The target was the Xcc1710-like domain-containing protein from Advenella.

Target sequence: MQLQKVERSALNTVTRYGDSHIDVNDVRYENAICFKPEGPITTWPVRKVSDITTQLLELAAGVTARPSSALDFLDDNAPSSYDNAPDILLIGTGAKQVFISPQILAPLLKARIGIECMDSQAAARTYNVLMSEGRNVAVALMLNEDKGND

Starting minibinder sequence: QFFFFFQSYSSPEAAEILFEALARAAARGDEDDRGGFRFSPDNPDDRELLEFYRRRYYDRRNQ

In silico complex, binder last:
């Protein structure tokens, strides 16, 4: 009964954001990443907003779409059904906020995932606030490097 | 600047959670003179963020 080791891992906290890097718990990443307060830091293969697909948002949210059933075969608009959905997905689009098409967001919104899109520094600071309060949040952060994105 | 500094598609519940969390962070506001990577009401961008979510929270309460 005596062997209780408190391994409270530090929650994933953005500690720096620069032109070509994102530091999480002082670990440097030189690519877009997505994560939740607990769990791994995942590469997010997005260089510009036009790369974003619904599947990449599902990756960022840490969710899995449910398998199709025979009834889903007959319904082209099969409702979004996800496991492990966060309450809020924050999306940082780099140096400036860039609009994401509502069509791409729609399946996640139908599953009642809140989606908040802003520049990456604002997203990272907002994520740190929500994470520090123990909220069920996920974040995806793009780098500032893609200056041809306009 | 009337556009799209923020794009928000939160449920009413998520928007309330977000506003309240930012408001609490702003009220705690002490010791933010280090600059660092923190939400701060002294940062104009963060003040704008808080105001955006405050308006969304207020509009929700009027439904």
């Amino acid at each position: 009964m005596q062997l209780q080791k408190v391994e409270r891992s530090a929650l994933n906290t953005v500690t720096r954001y620069g032109d070509s890097h994102i530091d999480v718990n002082d670990v440097r990443y030189e690519n877009a990443i997505c994560f939740k307060p607990e769990g791994p830091i995942t590469t997010w293969p997005v260089r510009k907003v036009s790369d974003i697909t619904t599947q990449l948002l599902e990756l960022a949210a840490g969710v899995t779409a449910r398998p199709s059933s025979a009834l889903d075969f007959l319904d082209d608009n099969a409702p979004s059904s996800y496991d492990n959905a966060p309450d809020i997905l924050l999306i940082g689009t780099g140096a400036k906020q860039v609009f994401i098409s509502p069509q791409i967001l729609a399946p996640l919104l139908k599953a009642r995932i809140g989606i908040e899109c802003m520049d990456s520094q604002a997203a990272a600071r907002t994520y740190n606030v929500l994470m520090s309060e123990g909220r069920n949040v996920a974040v995806a952060l793009m780098l500032n490097e893609d200056k041809g994105n306009d | 600047q009337f556009f799209f500094f923020f794009q928000s598609y939160s449920s009413p519940e998520a928007a309330e959670i977000l506003f309240e969390a930012l408001a609490r962070a702003a009220a705690r506001g002490d010791e933010d003179d280090r600059g660092g990577f923190r939400f701060s009401p002294d940062n104009p961008d963060d003040r704008e963020l808080l105001e955006f979510y405050r308006r969304r929270y207020y509009d929700r309460r009027n439904q």

All structures and outcomes described here were predicted by computation, and none was measured experimentally.

The first design applied R38A+D46P to the starting binder, the initial template. Loop residue Arg38 had grazed target Arg125, while Asp46 in helix 2 had formed a salt bridge with it. With these edits, the binder was predicted to bind far less avidly. It could not be placed reliably on the target. Loss of the charge pair and helix distortion by proline were plausible causes, although the edits were not separated.

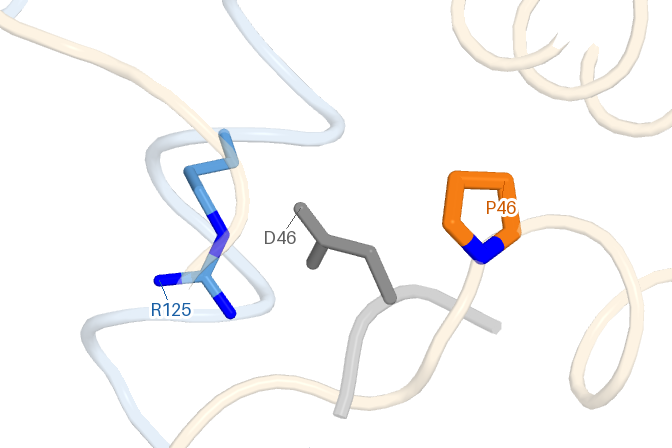
D46P beside target Arg125, overlaid on the template's pose, with the old side chain gray, the new one orange and the target blue. Here and below, any dashes link polar atoms that lie close in one sampled model; the text follows the consensus of the predictions, so the two can differ.

I17L altered a helix 1 residue that rested against target Arg135. Predicted affinity, relative to the template, was maintained, and the edit was not kept. Leu17 made the same contact, as suited a similarly sized hydrophobic residue. The salt bridge from binder Arg28 to target Glu133 disappeared at no evident cost.

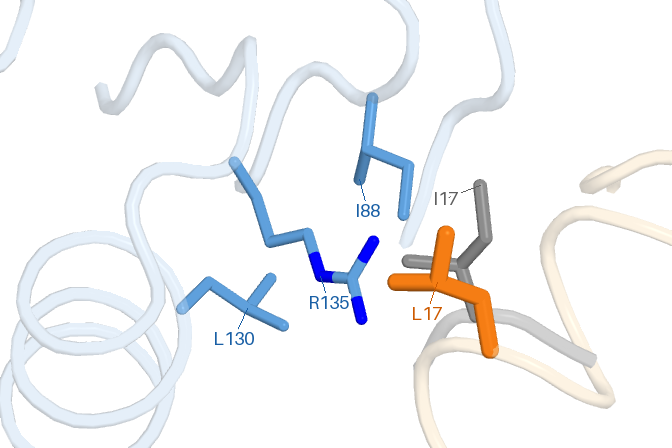
I17L with target Ile88, Leu130 and Arg135.

L22W enlarged a helix 1 residue that lay against target Val129. The computed outcome was a large loss of binding. Trp22 reached target Arg125 and Thr126 as well, and new contacts formed elsewhere, but binder Asp46 lost its packing against target Arg125, and binder Tyr53 its hydrogen bond to target Glu116. The bulky indole probably disturbed the seating of helix 2.

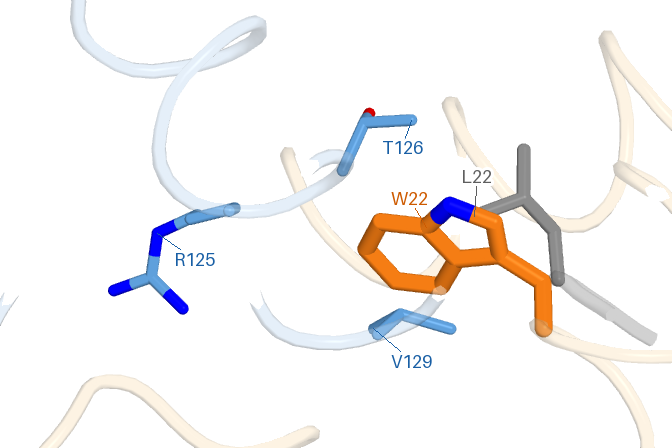
L22W with target Arg125, Thr126 and Val129.

F5P+F37V changed two loop residues. Phe5 had brushed target Gln97 and Met118, and Phe37 had contacted target Val14, Thr15, Tyr17, Ala124 and Arg125. This variant was expected to bind more tightly and became the template. Pro5 remained peripheral, while Val37 lay along target Val14 to Tyr17 and hydrogen-bonded through its backbone to target Asn128. The smaller valine may have let its loop settle closer, and proline may have stiffened the N-terminal segment, but neither edit was tested alone.

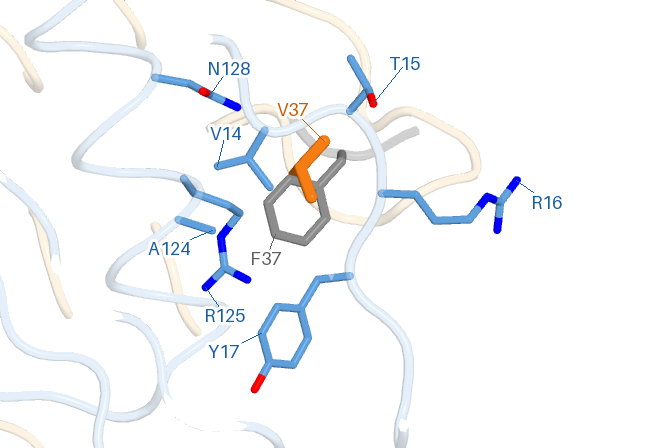
F37V with target Val14 to Tyr17, Ala124, Arg125 and Asn128.

A15V affected a helix 1 position with no persistent target contact. The modelled result was an improvement in binding, and the edit joined the template. Val15 also stayed clear of the target, so contacts did not explain the gain. Better packing within the binder was one possibility.

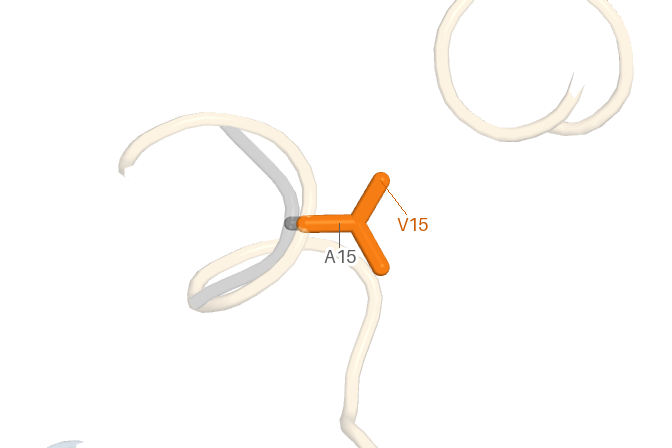
A15V, with no target residue near enough to draw.

S10A removed the hydroxyl of a loop serine that had touched target Gly114 and hydrogen-bonded to target Glu116 and the Ile115 backbone. The change did not appreciably alter predicted affinity and was not retained. Ala10 leaned on target Glu116 and bonded to it through the binder backbone, which may have compensated for the hydroxyl.

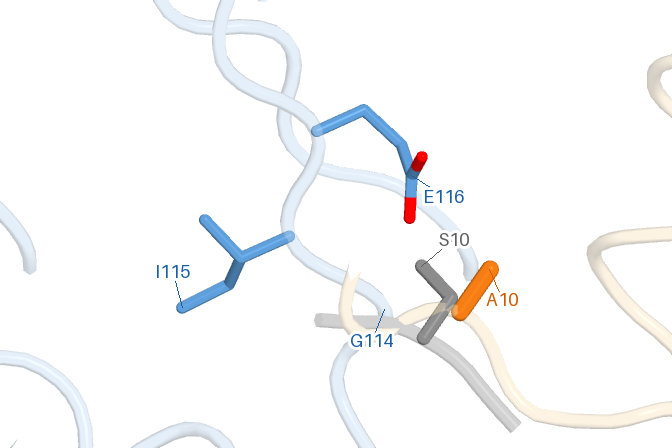
S10A with target Gly114, Ile115 and Glu116.

F6Y+F52Y added hydroxyls to loop residue Phe6, which sat against target Met118, and to Phe52 in helix 2, which lay outside the interface. With both, the binder was predicted to bind much as before, and the template stood. Tyr6 kept the contact, presumably through its ring, and Tyr52 gained none. Binder Gln7 acquired a hydrogen bond to target Gln97, while binder Leu49 parted from target Met118.

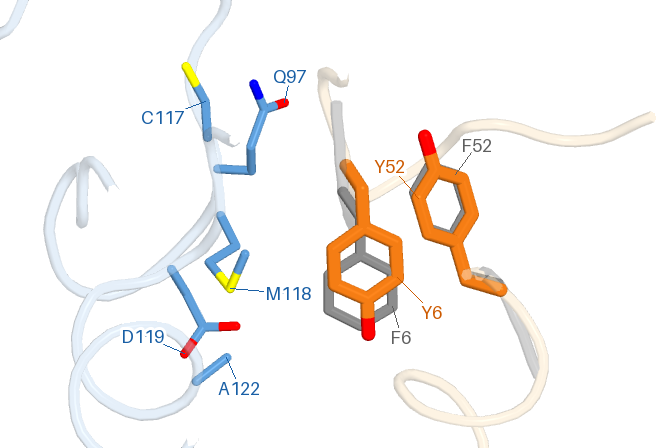
F6Y+F52Y with target Gln97, Cys117, Met118, Asp119 and Ala122.

The next design carried F52Y alone, at that noncontacting helix 2 position. Computed affinity stayed near the template's, and Phe52 was retained. The added hydroxyl apparently found no partner on the target.

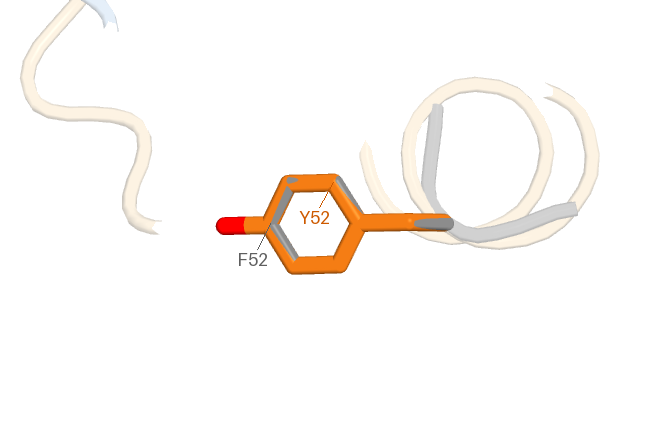
F52Y, with no target residue in drawing range.

N43S+D46H replaced loop residue Asn43, which had skimmed target Arg125, and Asp46, that arginine's salt-bridge partner. The predicted outcome was a severe loss of binding. Ser43 made no lasting contact, and His46 only grazed the arginine. A mostly neutral histidine probably could not stand in for the carboxylate, although a contribution from N43S was not excluded.

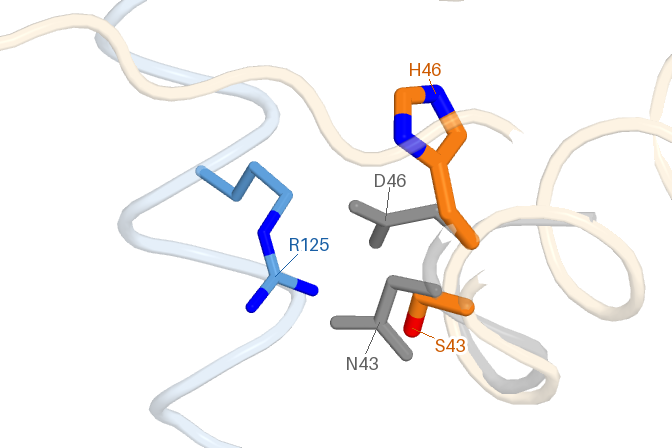
N43S+D46H with target Arg125.

In F6Y+A14S, the original Phe6 had touched target Met118, and Ala14 in helix 1 had touched target Ile88. The variant was expected to bind about as tightly as the template and was not adopted. Both contacts persisted, although binder Ser10 lost its hydrogen bond to the target Ile115 backbone. Serine seemed small enough to occupy alanine's place.

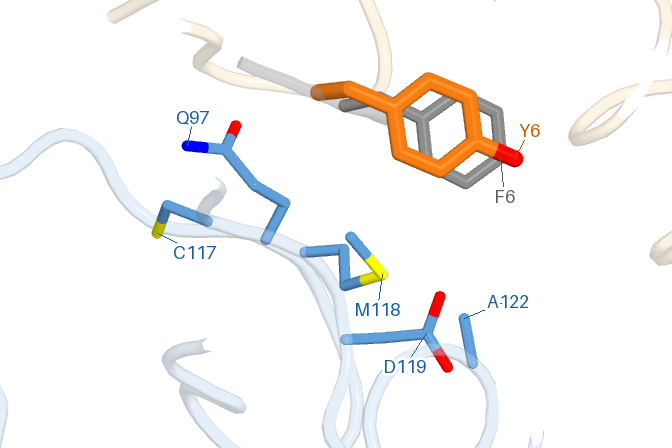
F6Y with target Gln97, Cys117, Met118, Asp119 and Ala122.

A21L+Y53H involved both helices. Ala21 had lain at the fringe of target Val129, Leu130 and Glu133, and Tyr53 had rested on target Glu116 and hydrogen-bonded to it. The modelled result was much weaker binding. Leu21 engaged target Leu130, Glu133 and Arg135, but His53 scarcely reached target Glu116. New salt bridges from binder Arg28 and Arg56, to target Glu133 and Glu116 respectively, did not compensate. Histidine's shorter reach, crowding by leucine, or both may have been responsible.

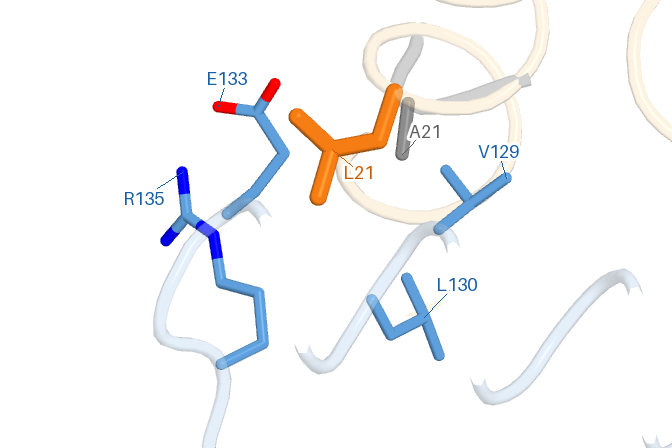
A21L with target Val129, Leu130, Glu133 and Arg135.

F6Y was then made alone, in the ring lying against target Met118. The change left predicted affinity essentially unaltered and was not carried forward. Tyr6 preserved that contact, suggesting that either ring sufficed, although binder Leu49 again left target Met118.

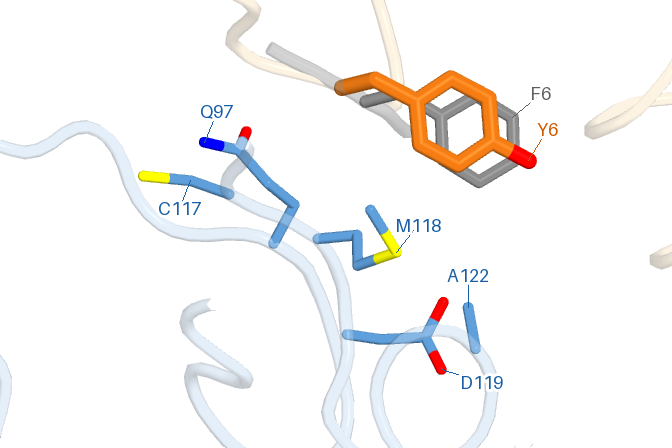
F6Y beside target Gln97, Cys117 to Asp119 and Ala122.

F6Y+R38Q paired the same edit at target Met118 with replacement of Arg38, which had lightly touched target Arg125. The binder was predicted to bind about as avidly as before, so the template stayed. Both new residues reproduced the old contacts, and binder Leu49 again disengaged. The positive charge at position 38 appeared dispensable.

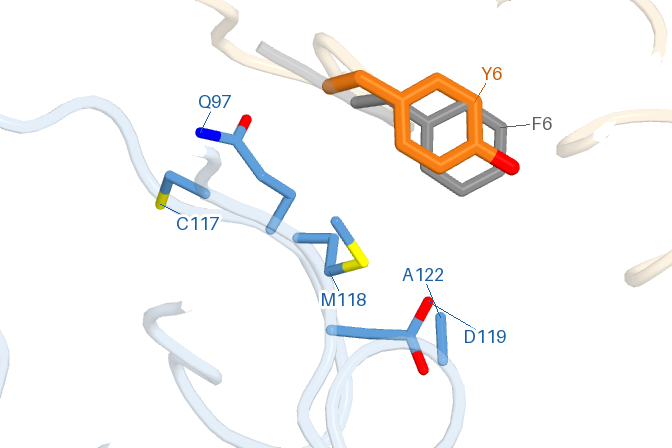
F6Y among target Gln97, Cys117, Met118, Asp119 and Ala122.

P41L replaced a loop proline that had no stable contact with the target. Modelled affinity held at roughly the template's level, and the edit was dropped. Leu41 likewise stayed off the interface, and binder Leu49 lost contact with target Met118. The loop apparently did not depend on proline's rigidity.

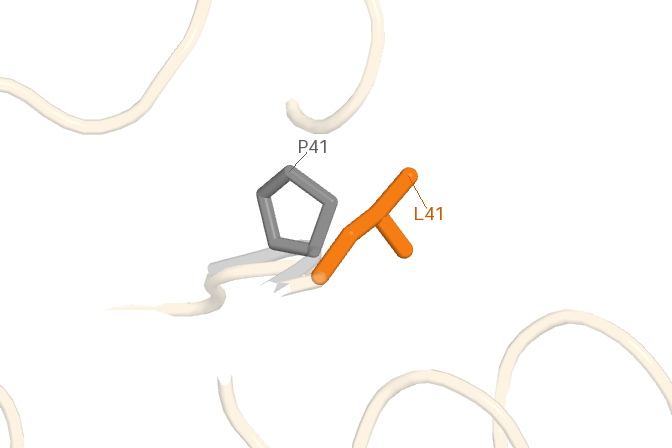
P41L, with no target residue close enough to show.

In L18F+R38T, Leu18 in helix 1 had nestled against target Ile88, Glu116 and Leu130, while Arg38 had only skirted target Arg125. The computed outcome was a large loss of binding. Phe18 added target Leu90 and Thr126 to its contacts, and Thr38 remained marginal. Since position 38 had tolerated glutamine, an oversized ring at position 18 seemed the likelier cause, though this was not isolated.

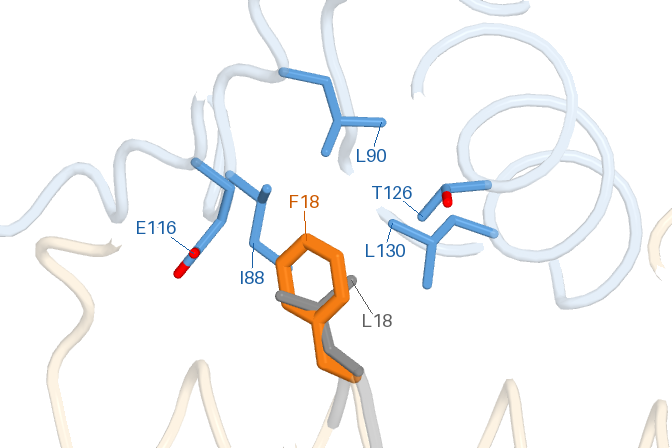
L18F with target Ile88, Leu90, Glu116, Thr126 and Leu130.

V37T+E48R altered Val37, which had lain along target Val14 to Arg16 with its backbone bonded to target Asn128, and Glu48, a helix 2 residue off the interface. The variant was expected to bind about as tightly as the template and did not replace it. Thr37 kept these contacts, probably because it shares valine's shape, and added a hydrogen bond to the target Val14 backbone. Arg48 found no steady partner on the target.

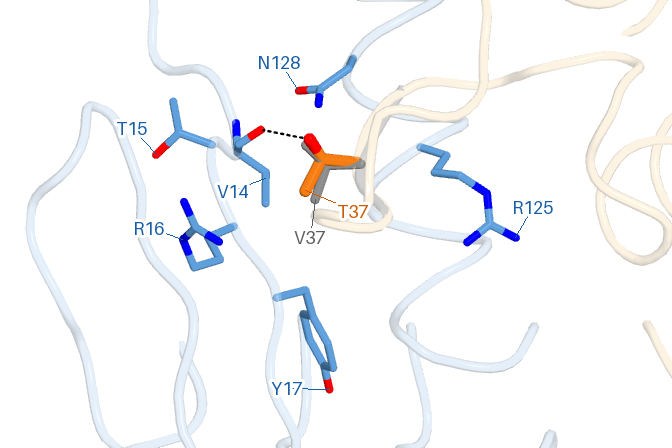
V37T with target Val14 to Tyr17, Arg125 and Asn128.

The best design overall carried F5P+A15V+F37V. It was predicted to bind far better than the starting binder, and its interface was modelled with confidence.

Final sequence: QFFFPFQSYSSPEAVEILFEALARAAARGDEDDRGGVRFSPDNPDDRELLEFYRRRYYDRRNQ

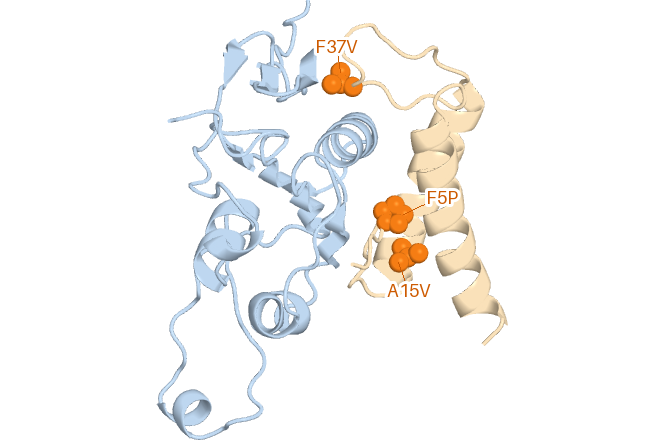
The final complex, with the target pale blue, the binder pale orange and the F5P+A15V+F37V side chains as orange spheres.

The predictions favored a binder whose Gln7 and Tyr9 paired backbone to backbone with target Cys117 and Ile115, with the Tyr9 ring against target Leu105 and Leu109 and either phenylalanine or tyrosine at position 6 against target Met118. Binder Ser8, Ser10 and Tyr53 offered hydroxyls to target Glu116, though that of Ser10 was expendable. Aliphatic residues at binder positions 17, 18, 22 and 25 covered target Ile88, Val129 and Leu130, while binder Asp46 and Arg24 matched the charges of target Arg125 and Glu133. The predictions also favored Val15, and Pro5 together with a small branched residue at position 37.

They disfavored tryptophan at binder position 22, and paired edits that enlarged Leu18, removed the Asp46 carboxylate, or enlarged Ala21 while shortening Tyr53. On this target, modest side chains along the contact face of helix 1, with the polar anchors of helix 2 intact, fared better in the predictions than extra contacts gained through bulk.